# Side-chain substitutions in a minibinder against a Maritimibacter tail assembly protein

This site on a putative tail assembly protein from Maritimibacter mixes aromatic and aliphatic side chains with charged ones, across helices, strands and loops. A 90-residue minibinder must cover the nonpolar surface without crowding it or burying unpaired charges. All structures and binding effects are computed, not measured.

Target, possibly a single domain: MHWSERWLGKPYAVLGRGPDAFDCLGLFMAVQNAEFGLSLDYGLVPLGPAEEDARARHIGAWRKVGVARQGDAVLIRHGRGWHVGVALDNSRMLHCTEPASVIEPYRSPKWGKRLEGVYTYVH

Starting binder and initial working design: MSERERRRARLRERLLAALESPRADRQSPAVREIIERNAGNPDALLDALEAALAESGLLPSGEPPTDEQILSVLFDDVVLELMFGPPRRQ

In silico complex, binder last:
């Protein structure tokens, strides 16, 4: 049984951090922690000066790569913000958007025009 | 007095200022919808933001969120920029 199957059909919720409902970041972190041994804990955006300190702590953890491996972050432009999924391979991602988490292609016409890149975690 | 009333009035004013912030472009579609459903009613909007946060799993059970936490819901998409930085070739 592929690890991704237990994460399918999770309802979308604003700021959802599980276990029952997630937003895109919530699902991303839960999968990375449960399946790939990371310890991600990205909370709410700090208001004011603490935001720059938070940025410094996070910028360098993920590096853009040309070809996705299983577990890499798939970053997609969404309006003026970002949407994130977990790559299964160079073609498909697991991600959570309304109404619920699914596996789908990210290089297809639906997502591919907004694909910003694929990122691998740097230990 | 109503120190509580004064804090609520200040929170309401901070909400209105945050909605005009340049960072307001960084709202998820779901948060944008919450804002639109409560347009013209700041108290209902604050209640909706607090409800979303209470359902999220981010807060200890039974504890009310701080004013800062409530307002931070408006900028939920900024977290990903903090994680990845601007896209660029490596």
């Amino acid at each position: 049984m592929h690890w991704s199957e237990r994460w399918l059909g999770k309802p979308y919720a604003v700021l959802g951090r599980g276990p029952d409902a997630f937003d895109c970041l919530g699902l991303f972190m839960a999968v990375q922690n449960a399946e790939f041994g990371l310890s991600l804990d990205y909370g709410l955006v700090p208001l004011g000066p603490a935001e720059e300190d938070a940025r410094a702590r996070h910028i360098g953890a993920w590096r853009k790569v040309g070809v996705a491996r299983q577990g890499d972050a798939v970053l997609i432009r969404h309006g003026r913000g970002w949407h994130v999924g977990v790559a299964l391979d160079n073609s498909r991602m697991l991600h959570c958007t309304e109404p619920a988490s699914v596996i789908e292609p990210y290089r297809s016409p639906k997502w591919g025009k907004r694909l910003e890149g694929v990122y691998t975690y740097v230990h | 007095m109503s120190e509580r009333e004064r804090r609520r009035a200040r929170l309401r004013e901070r909400l209105l200022a945050a909605l005009e912030s340049p960072r307001a472009d960084r709202q998820s579609p779901a948060v944008r919808e919450i804002i639109e459903r409560n347009a013209g009613n700041p108290d209902a909007l604050l209640d909706a933001l607090e409800a979303a946060l209470a359902e999220s799993g981010l807060l200890p059970s039974g504890e009310p969120p701080t004013d800062e936490q409530i307002l931070s819901v408006l900028f939920d998409d900024v977290v990903l920029e903090l994680m990845f930085g601007p896209p660029r070739r490596q």

## 1. R23H/D77A/L82F/M83R

Binder Arg23 forms a salt bridge with target Glu51, and Asp77 grazes target Gly81 and Trp82. Binder Leu82 rests on target Arg55, and Met83 on target Leu25, Phe28 and Tyr42. For this mutant, predicted binding is much lower. No reliable pose emerges, possibly because arginine brings charge into methionine's nonpolar niche.

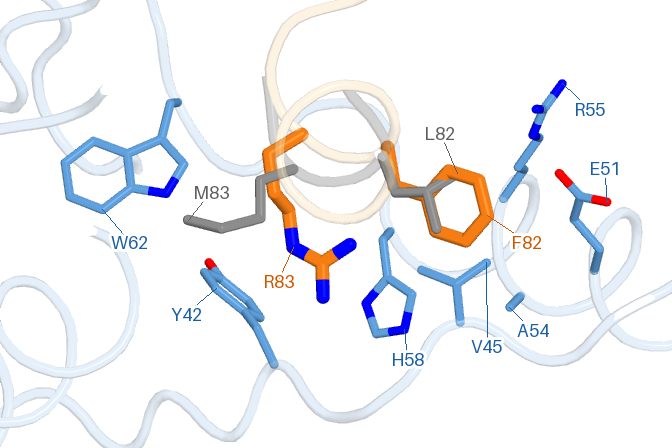
L82F/M83R near target Tyr42, Arg55 and Trp62, with old side chains gray, new ones orange and target residues blue. Only one of the repeated predictions is pictured each time, with dashes for its possible hydrogen bonds; the text counts only contacts that most of the models share.

## 2. S28V/F75R/M83F

Binder Ser28 brushes target Tyr12, Phe75 lies against target Leu47, and Met83 occupies its nonpolar niche. The mutation is predicted to compromise affinity severely. The binder's placement is uncertain; arginine may suit the leucine poorly, and a rigid ring may not fit where methionine bends.

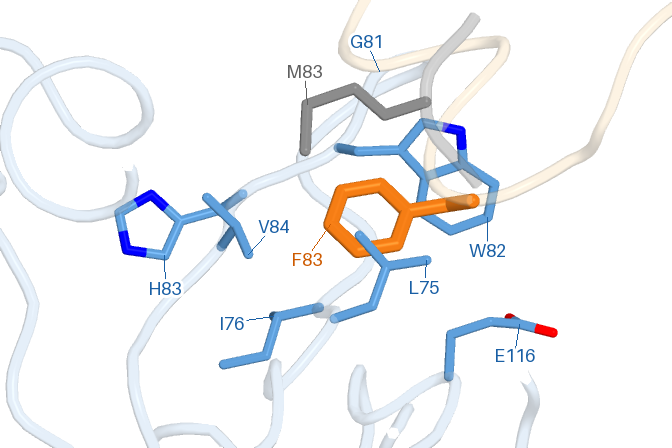
M83F overlaid on the working design's pose, near target Leu75, Trp82 and Val84.

## 3. V79K/L82R/F84I/Q90F

Binder Val79 contacts target Leu25 and Val45, Leu82 meets target Arg55, and Gln90 skims target Lys64. Binder Phe84 nestles among target Trp62, Ala73, Leu75, Val84 and Tyr119. As far as predicted binding goes, the combination is highly detrimental. No dependable complex results. Added positive charge near target Arg55 and loss of the aromatic ring are plausible causes.

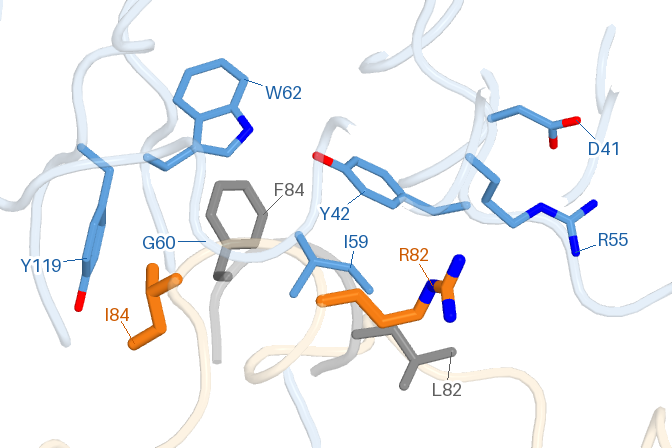
F84I/L82R near target Tyr42, Arg55, Trp62 and Tyr119.

## 4. R23P/D25A/M83Y

Binder Arg23 and Asp25 form salt bridges with target Glu51 and Arg80, respectively, while Met83 touches target Leu25, Phe28 and Tyr42. Relative to the working design, this is a far poorer predicted binder. Its pose is unresolved, perhaps because both ion pairs are removed and methionine again gives way to a bulkier residue.

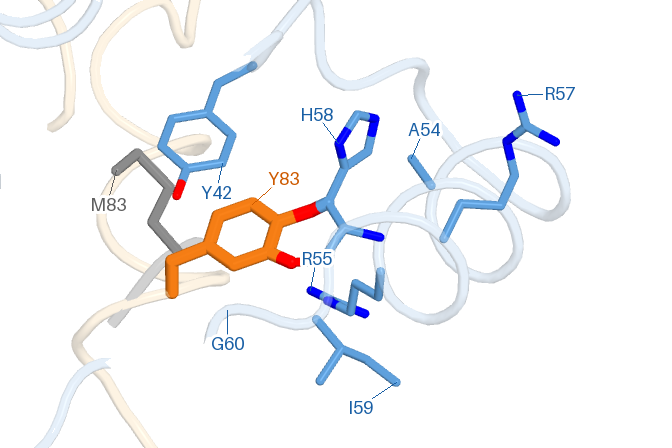
M83Y near target Tyr42, Arg55 and His58.

## 5. L58I/S72M/V79A/L80I

Binder Leu58 contacts target Leu15, Arg17 and Leu44, while Ser72 touches target Leu44 and hydrogen-bonds to the target's Val45 backbone. Binder Val79 meets target Leu25 and Val45, and Leu80 meets target Leu25, Trp82, His83 and Val84. Given these substitutions, the binder is expected to bind better, and the mutant becomes the working design.

Binder Met72 trades the hydrogen bond for packing on target Pro46, Ile58 adds target Gly43, and Asp76 reaches target Leu15. Binder Ala79 makes only glancing contact, and Ile80 retains target Leu25 and Trp82. Wider nonpolar coverage of the target loop may help, though no substitution is isolated.

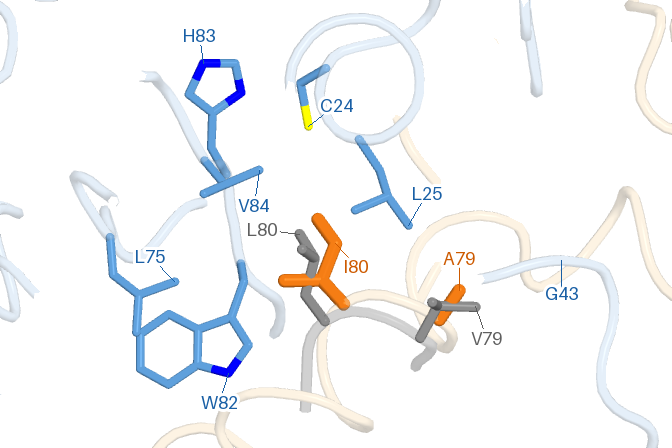
L80I/V79A near target Leu25, Gly43 and Trp82.

## 6. E55S/L59V/F75Y

In the working design, binder Glu55 and Phe75 have no persistent target contact, and Leu59 grazes target Leu44. For this mutant, predicted binding is higher, and all three substitutions carry forward.

Binder Tyr75 packs against target Leu47, whereas Ser55 and Val59 make no lasting contact. Binder Arg26 and Val78 engage target Glu51, Ala79 settles on target Gly43, and Ile58 leaves target Gly43 and Leu44. Binder Glu33 no longer sits near target Glu98. The ring contact, new salt bridge and reduced repulsion may all contribute.

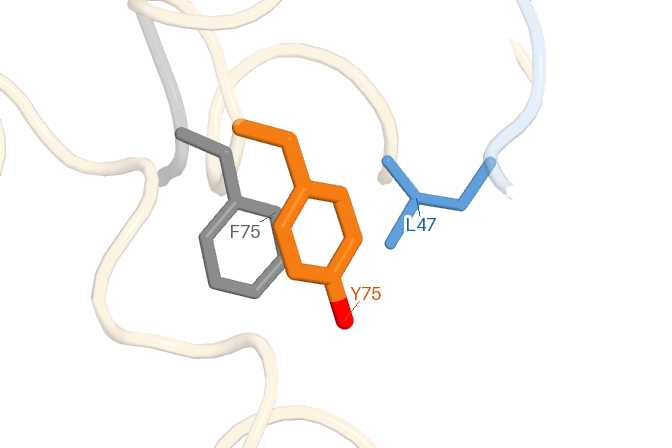
F75Y beside target Leu47.

## 7. A52K/Y75I/P87T/Q90V

Binder Ala52 contacts target Val14, Tyr75 covers target Leu47, Pro87 rests on target Gly81 and Trp82, and Gln90 brushes target Arg80. The mutation is predicted to weaken affinity greatly. No credible pose is found; lysine may crowd the valine, while the tyrosine and proline rings are lost.

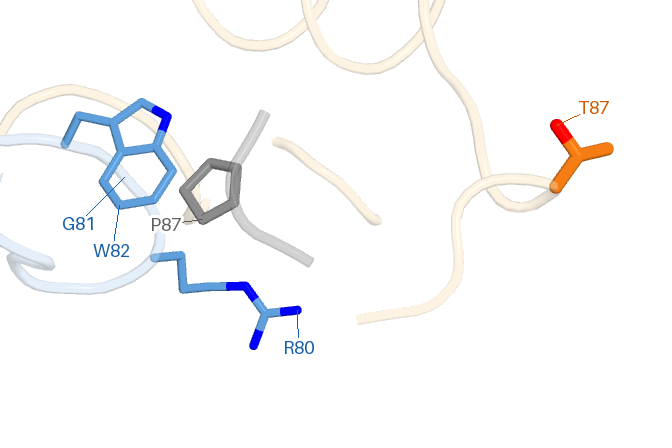
P87T overlaid on the working design's pose, near target Arg80, Gly81 and Trp82.

## 8. D47E/S56A/D76K

Binder Asp47 has no steady partner, while Ser56 and Asp76 touch target Leu15. Binder Ser56 also shares a backbone hydrogen bond with target Arg17. For predicted binding, the set is strongly detrimental. The pose is uncertain, and the contacts offer no clear explanation, since alanine could keep that backbone bond.

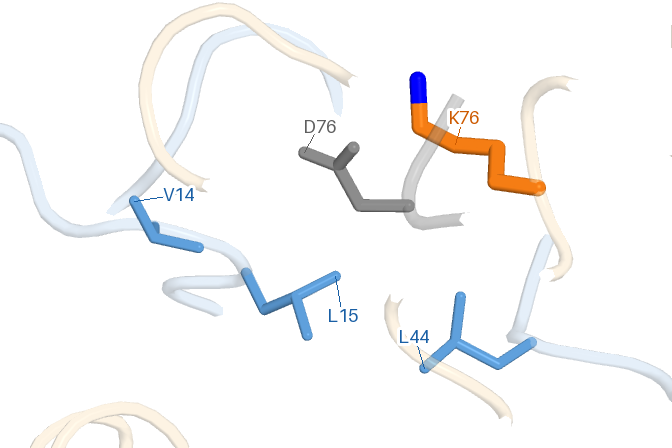
D76K overlaid on the working design's pose, near target Val14, Leu15 and Leu44.

## 9. S56M/V78N/F84Y/P87W

Binder Ser56 adjoins target Leu15 and Arg17, Val78 meets target Glu51, and Pro87 meets target Gly81 and Trp82. Binder Phe84 sits among target Trp62, Leu75, Trp82 and Tyr119. Compared with the working design, the mutant is a much poorer predicted binder. It lacks a trustworthy pose; the added hydroxyl and two considerably larger side chains may be hard to accommodate.

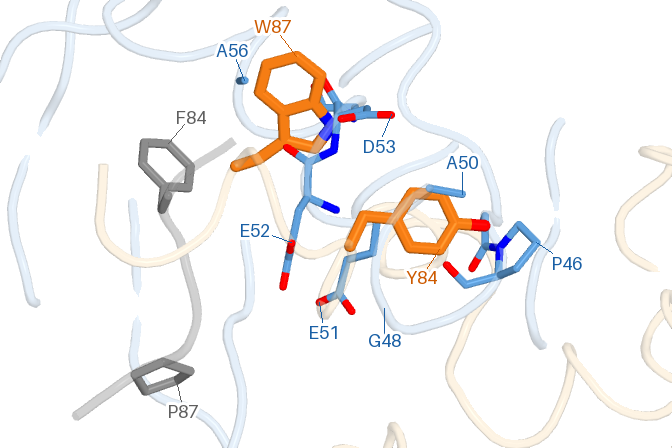
P87W/F84Y overlaid on the working design's pose, with target Val45, Pro46 and Glu51.

## 10. S56W/M72I/A79M/F84V

Binder Ser56 borders target Leu15 and Arg17, Met72 spans target Leu44, Val45 and Pro46, Ala79 faces target Gly43, and Phe84 occupies its largely aromatic pocket. With these substitutions, the binder is expected to bind far worse. No convincing complex forms, perhaps because two small positions are overfilled while the pocket is underfilled.

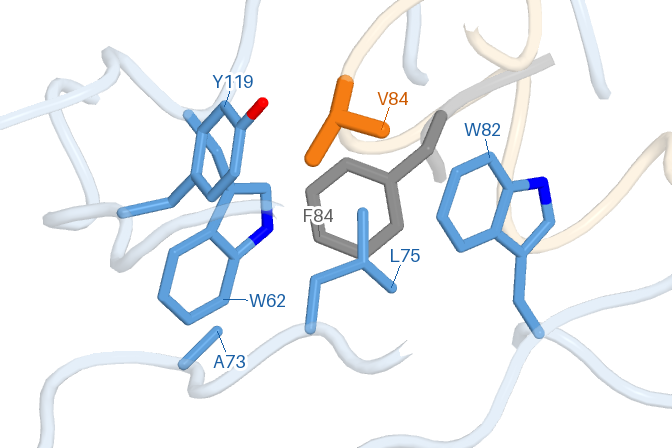
F84V among target Trp62, Leu75, Trp82 and Tyr119.

## 11. R23L/P29D/L82E/Q90I

Binder Arg23 now lies on target Leu47, Pro29 on target His78, and Leu82 against target Tyr42, Ala54, Arg55 and His58. Binder Gln90 skims target Arg80. For this mutant, predicted binding is far lower.

Binder Glu82 forms a salt bridge with target Arg55 but loses leucine's other partners. Binder Leu23 disengages, Asp29 and Ile90 barely reach the target, and Arg26 loses target Glu51. The new ion pair apparently cannot offset these losses.

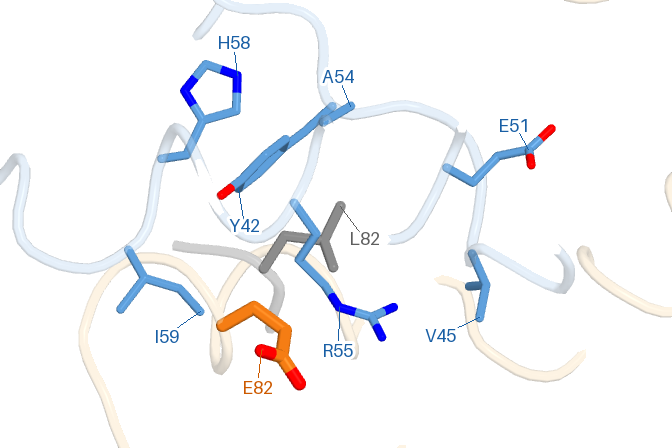
L82E near target Tyr42, Ala54, Arg55 and His58.

## 12. A79Y/I80V/L82A/P87A

Binder Ala79 faces target Gly43, and Ile80 contacts target Leu25, Trp82, His83 and Val84. Binder Leu82 spans target Tyr42, Ala54, Arg55 and His58, and Pro87 meets target Gly81 and Trp82. The mutation is predicted to compromise affinity heavily.

Binder Tyr79 gains packing and a hydrogen bond to the target's Val45 backbone. However, binder Val80 loses target His83, Ala82 loses target Ala54 and His58, and Ala87 shifts to target Trp62 and Tyr119. The salt bridge from binder Arg26 also disappears. Local gains seem to be outweighed by disruption nearby.

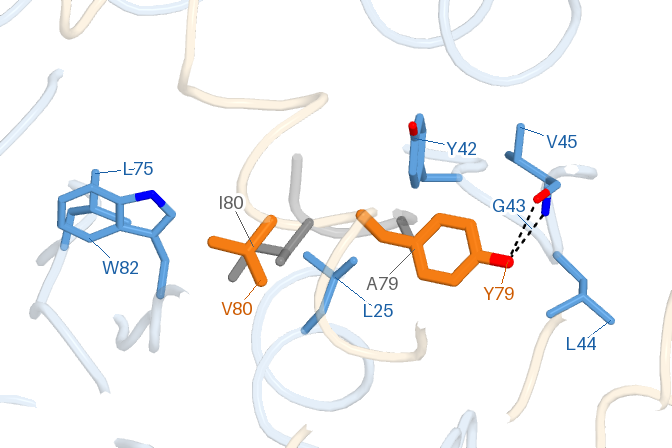
A79Y/I80V near target Leu25, Tyr42, Val45 and Trp82.

## 13. S56H/Y75V/A79L/L82Q

Binder Ser56 touches target Leu15 and Arg17, Tyr75 target Leu47, Ala79 target Gly43, and Leu82 the patch around target Arg55. In terms of predicted binding, the change is very detrimental. Placement is unreliable, possibly reflecting crowding at binder positions 56 and 79 and diminished nonpolar packing at the other two.

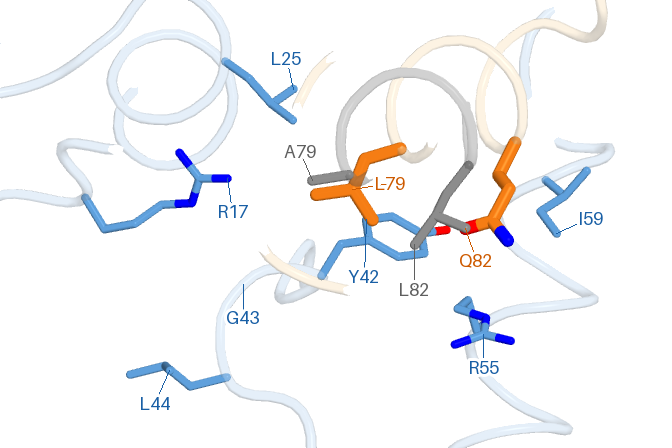
L82Q/A79L near target Tyr42, Gly43 and Arg55.

## 14. R10D/R23Y/I58L

Binder Arg10 makes no regular contact, Arg23 touches target Leu47, and Ile58 meets target Leu15 and Arg17. Relative to the working design, this is a poorer predicted binder. Binder Tyr23 keeps target Leu47, Leu58 regains target Leu44, and Asp10 stays unengaged. Mixed gains and losses elsewhere leave the decline unexplained.

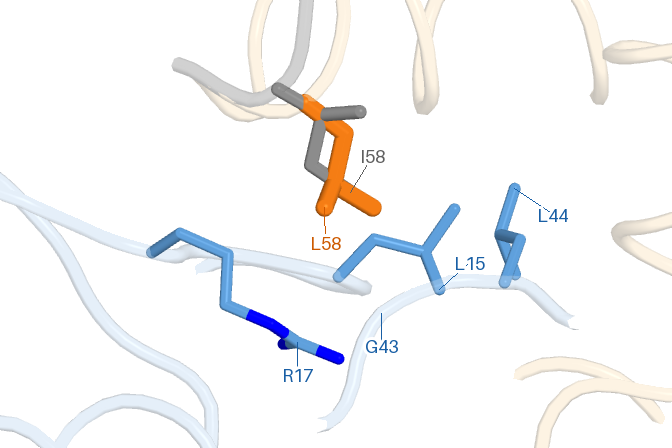
I58L near target Leu15, Arg17 and Leu44.

## 15. A52W/G57Y/G85Y/P86I

Binder Ala52 contacts target Val14, and Gly57 has no stable partner. The backbone of binder Gly85 hydrogen-bonds to target Trp82, while Pro86 grazes target Arg55 and Trp82. So modified, the binder is expected to bind much worse. No pose is well supported; replacing glycine and proline may distort the loops, and tryptophan may crowd the valine.

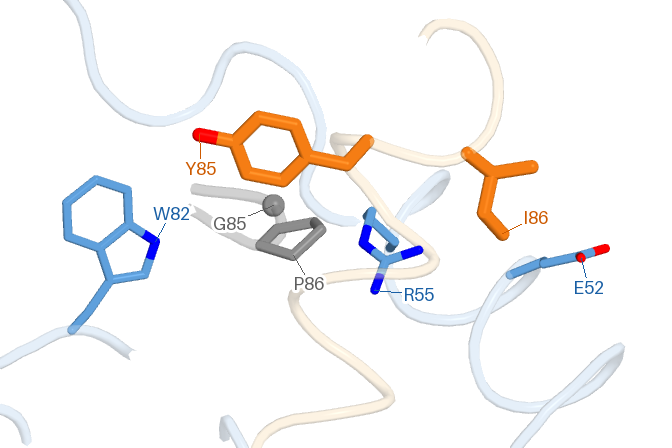
P86I/G85Y overlaid on the working design's pose, near target Glu52, Arg55 and Trp82.

## 16. A52L/L53D/E81F/P87K

Binder Ala52 meets target Val14, Leu53 brushes target Leu15, and Pro87 rests on target Gly81 and Trp82. Binder Glu81 lies near the like-charged target Glu51, and its backbone hydrogen-bonds to target Arg55. For this mutant, predicted binding is much lower. The pose is indeterminate. Any relief of repulsion may be outweighed by crowding at binder position 52 or by lysine nearing target Arg80.

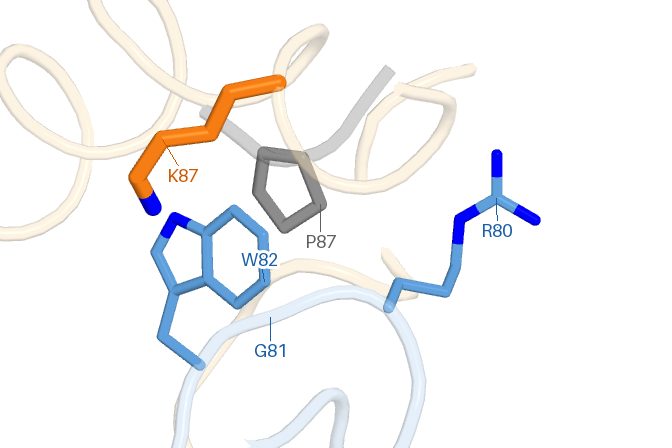
P87K overlaid on the working design's pose, near target Arg80, Gly81 and Trp82.

## The best design and what the predictions favor

Mutant 6 is best overall, carrying E55S/L58I/L59V/S72M/F75Y/V79A/L80I. Its predicted binding far exceeds that of the starting binder, and its interface is modelled with confidence.

Final binder: MSERERRRARLRERLLAALESPRADRQSPAVREIIERNAGNPDALLDALEAALASSGIVPSGEPPTDEQILMVLYDDVAIELMFGPPRRQ

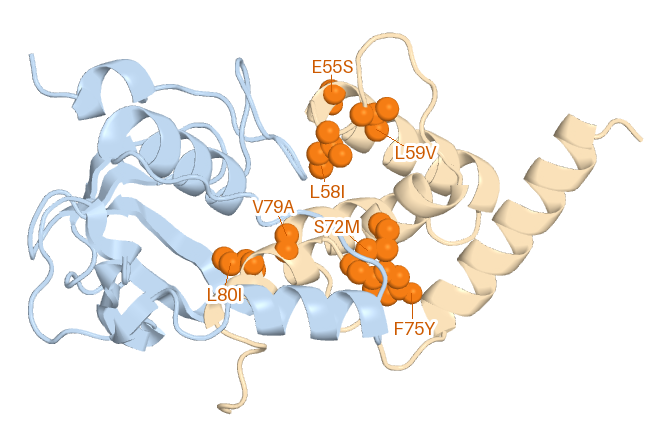
The final complex, with the target pale blue, the binder pale orange and side chains differing from the start as orange spheres.

Because substitutions always come in groups, individual preferences remain inferences. The predictions favor a nonpolar core on the binder's fifth helix: Ile80 against target Leu25 and Trp82, Leu82 against target Tyr42 and Arg55, flexible Met83 against target Phe28 and Trp62, and aromatic Phe84 among target Trp62, Leu75 and Tyr119.

Around this core, they favor binder Met72 along target Leu44 to Pro46, tyrosine at binder position 75 over target Leu47, and binder Arg26 paired with target Glu51. Small residues appear to suit binder positions 52, 56 and 79, with Gly85 and Pro87 preserved beside target Trp82. They disfavor enlarging those small residues, introducing charge into the core, or replacing binder Met83 or Phe84, even with other nonpolar side chains.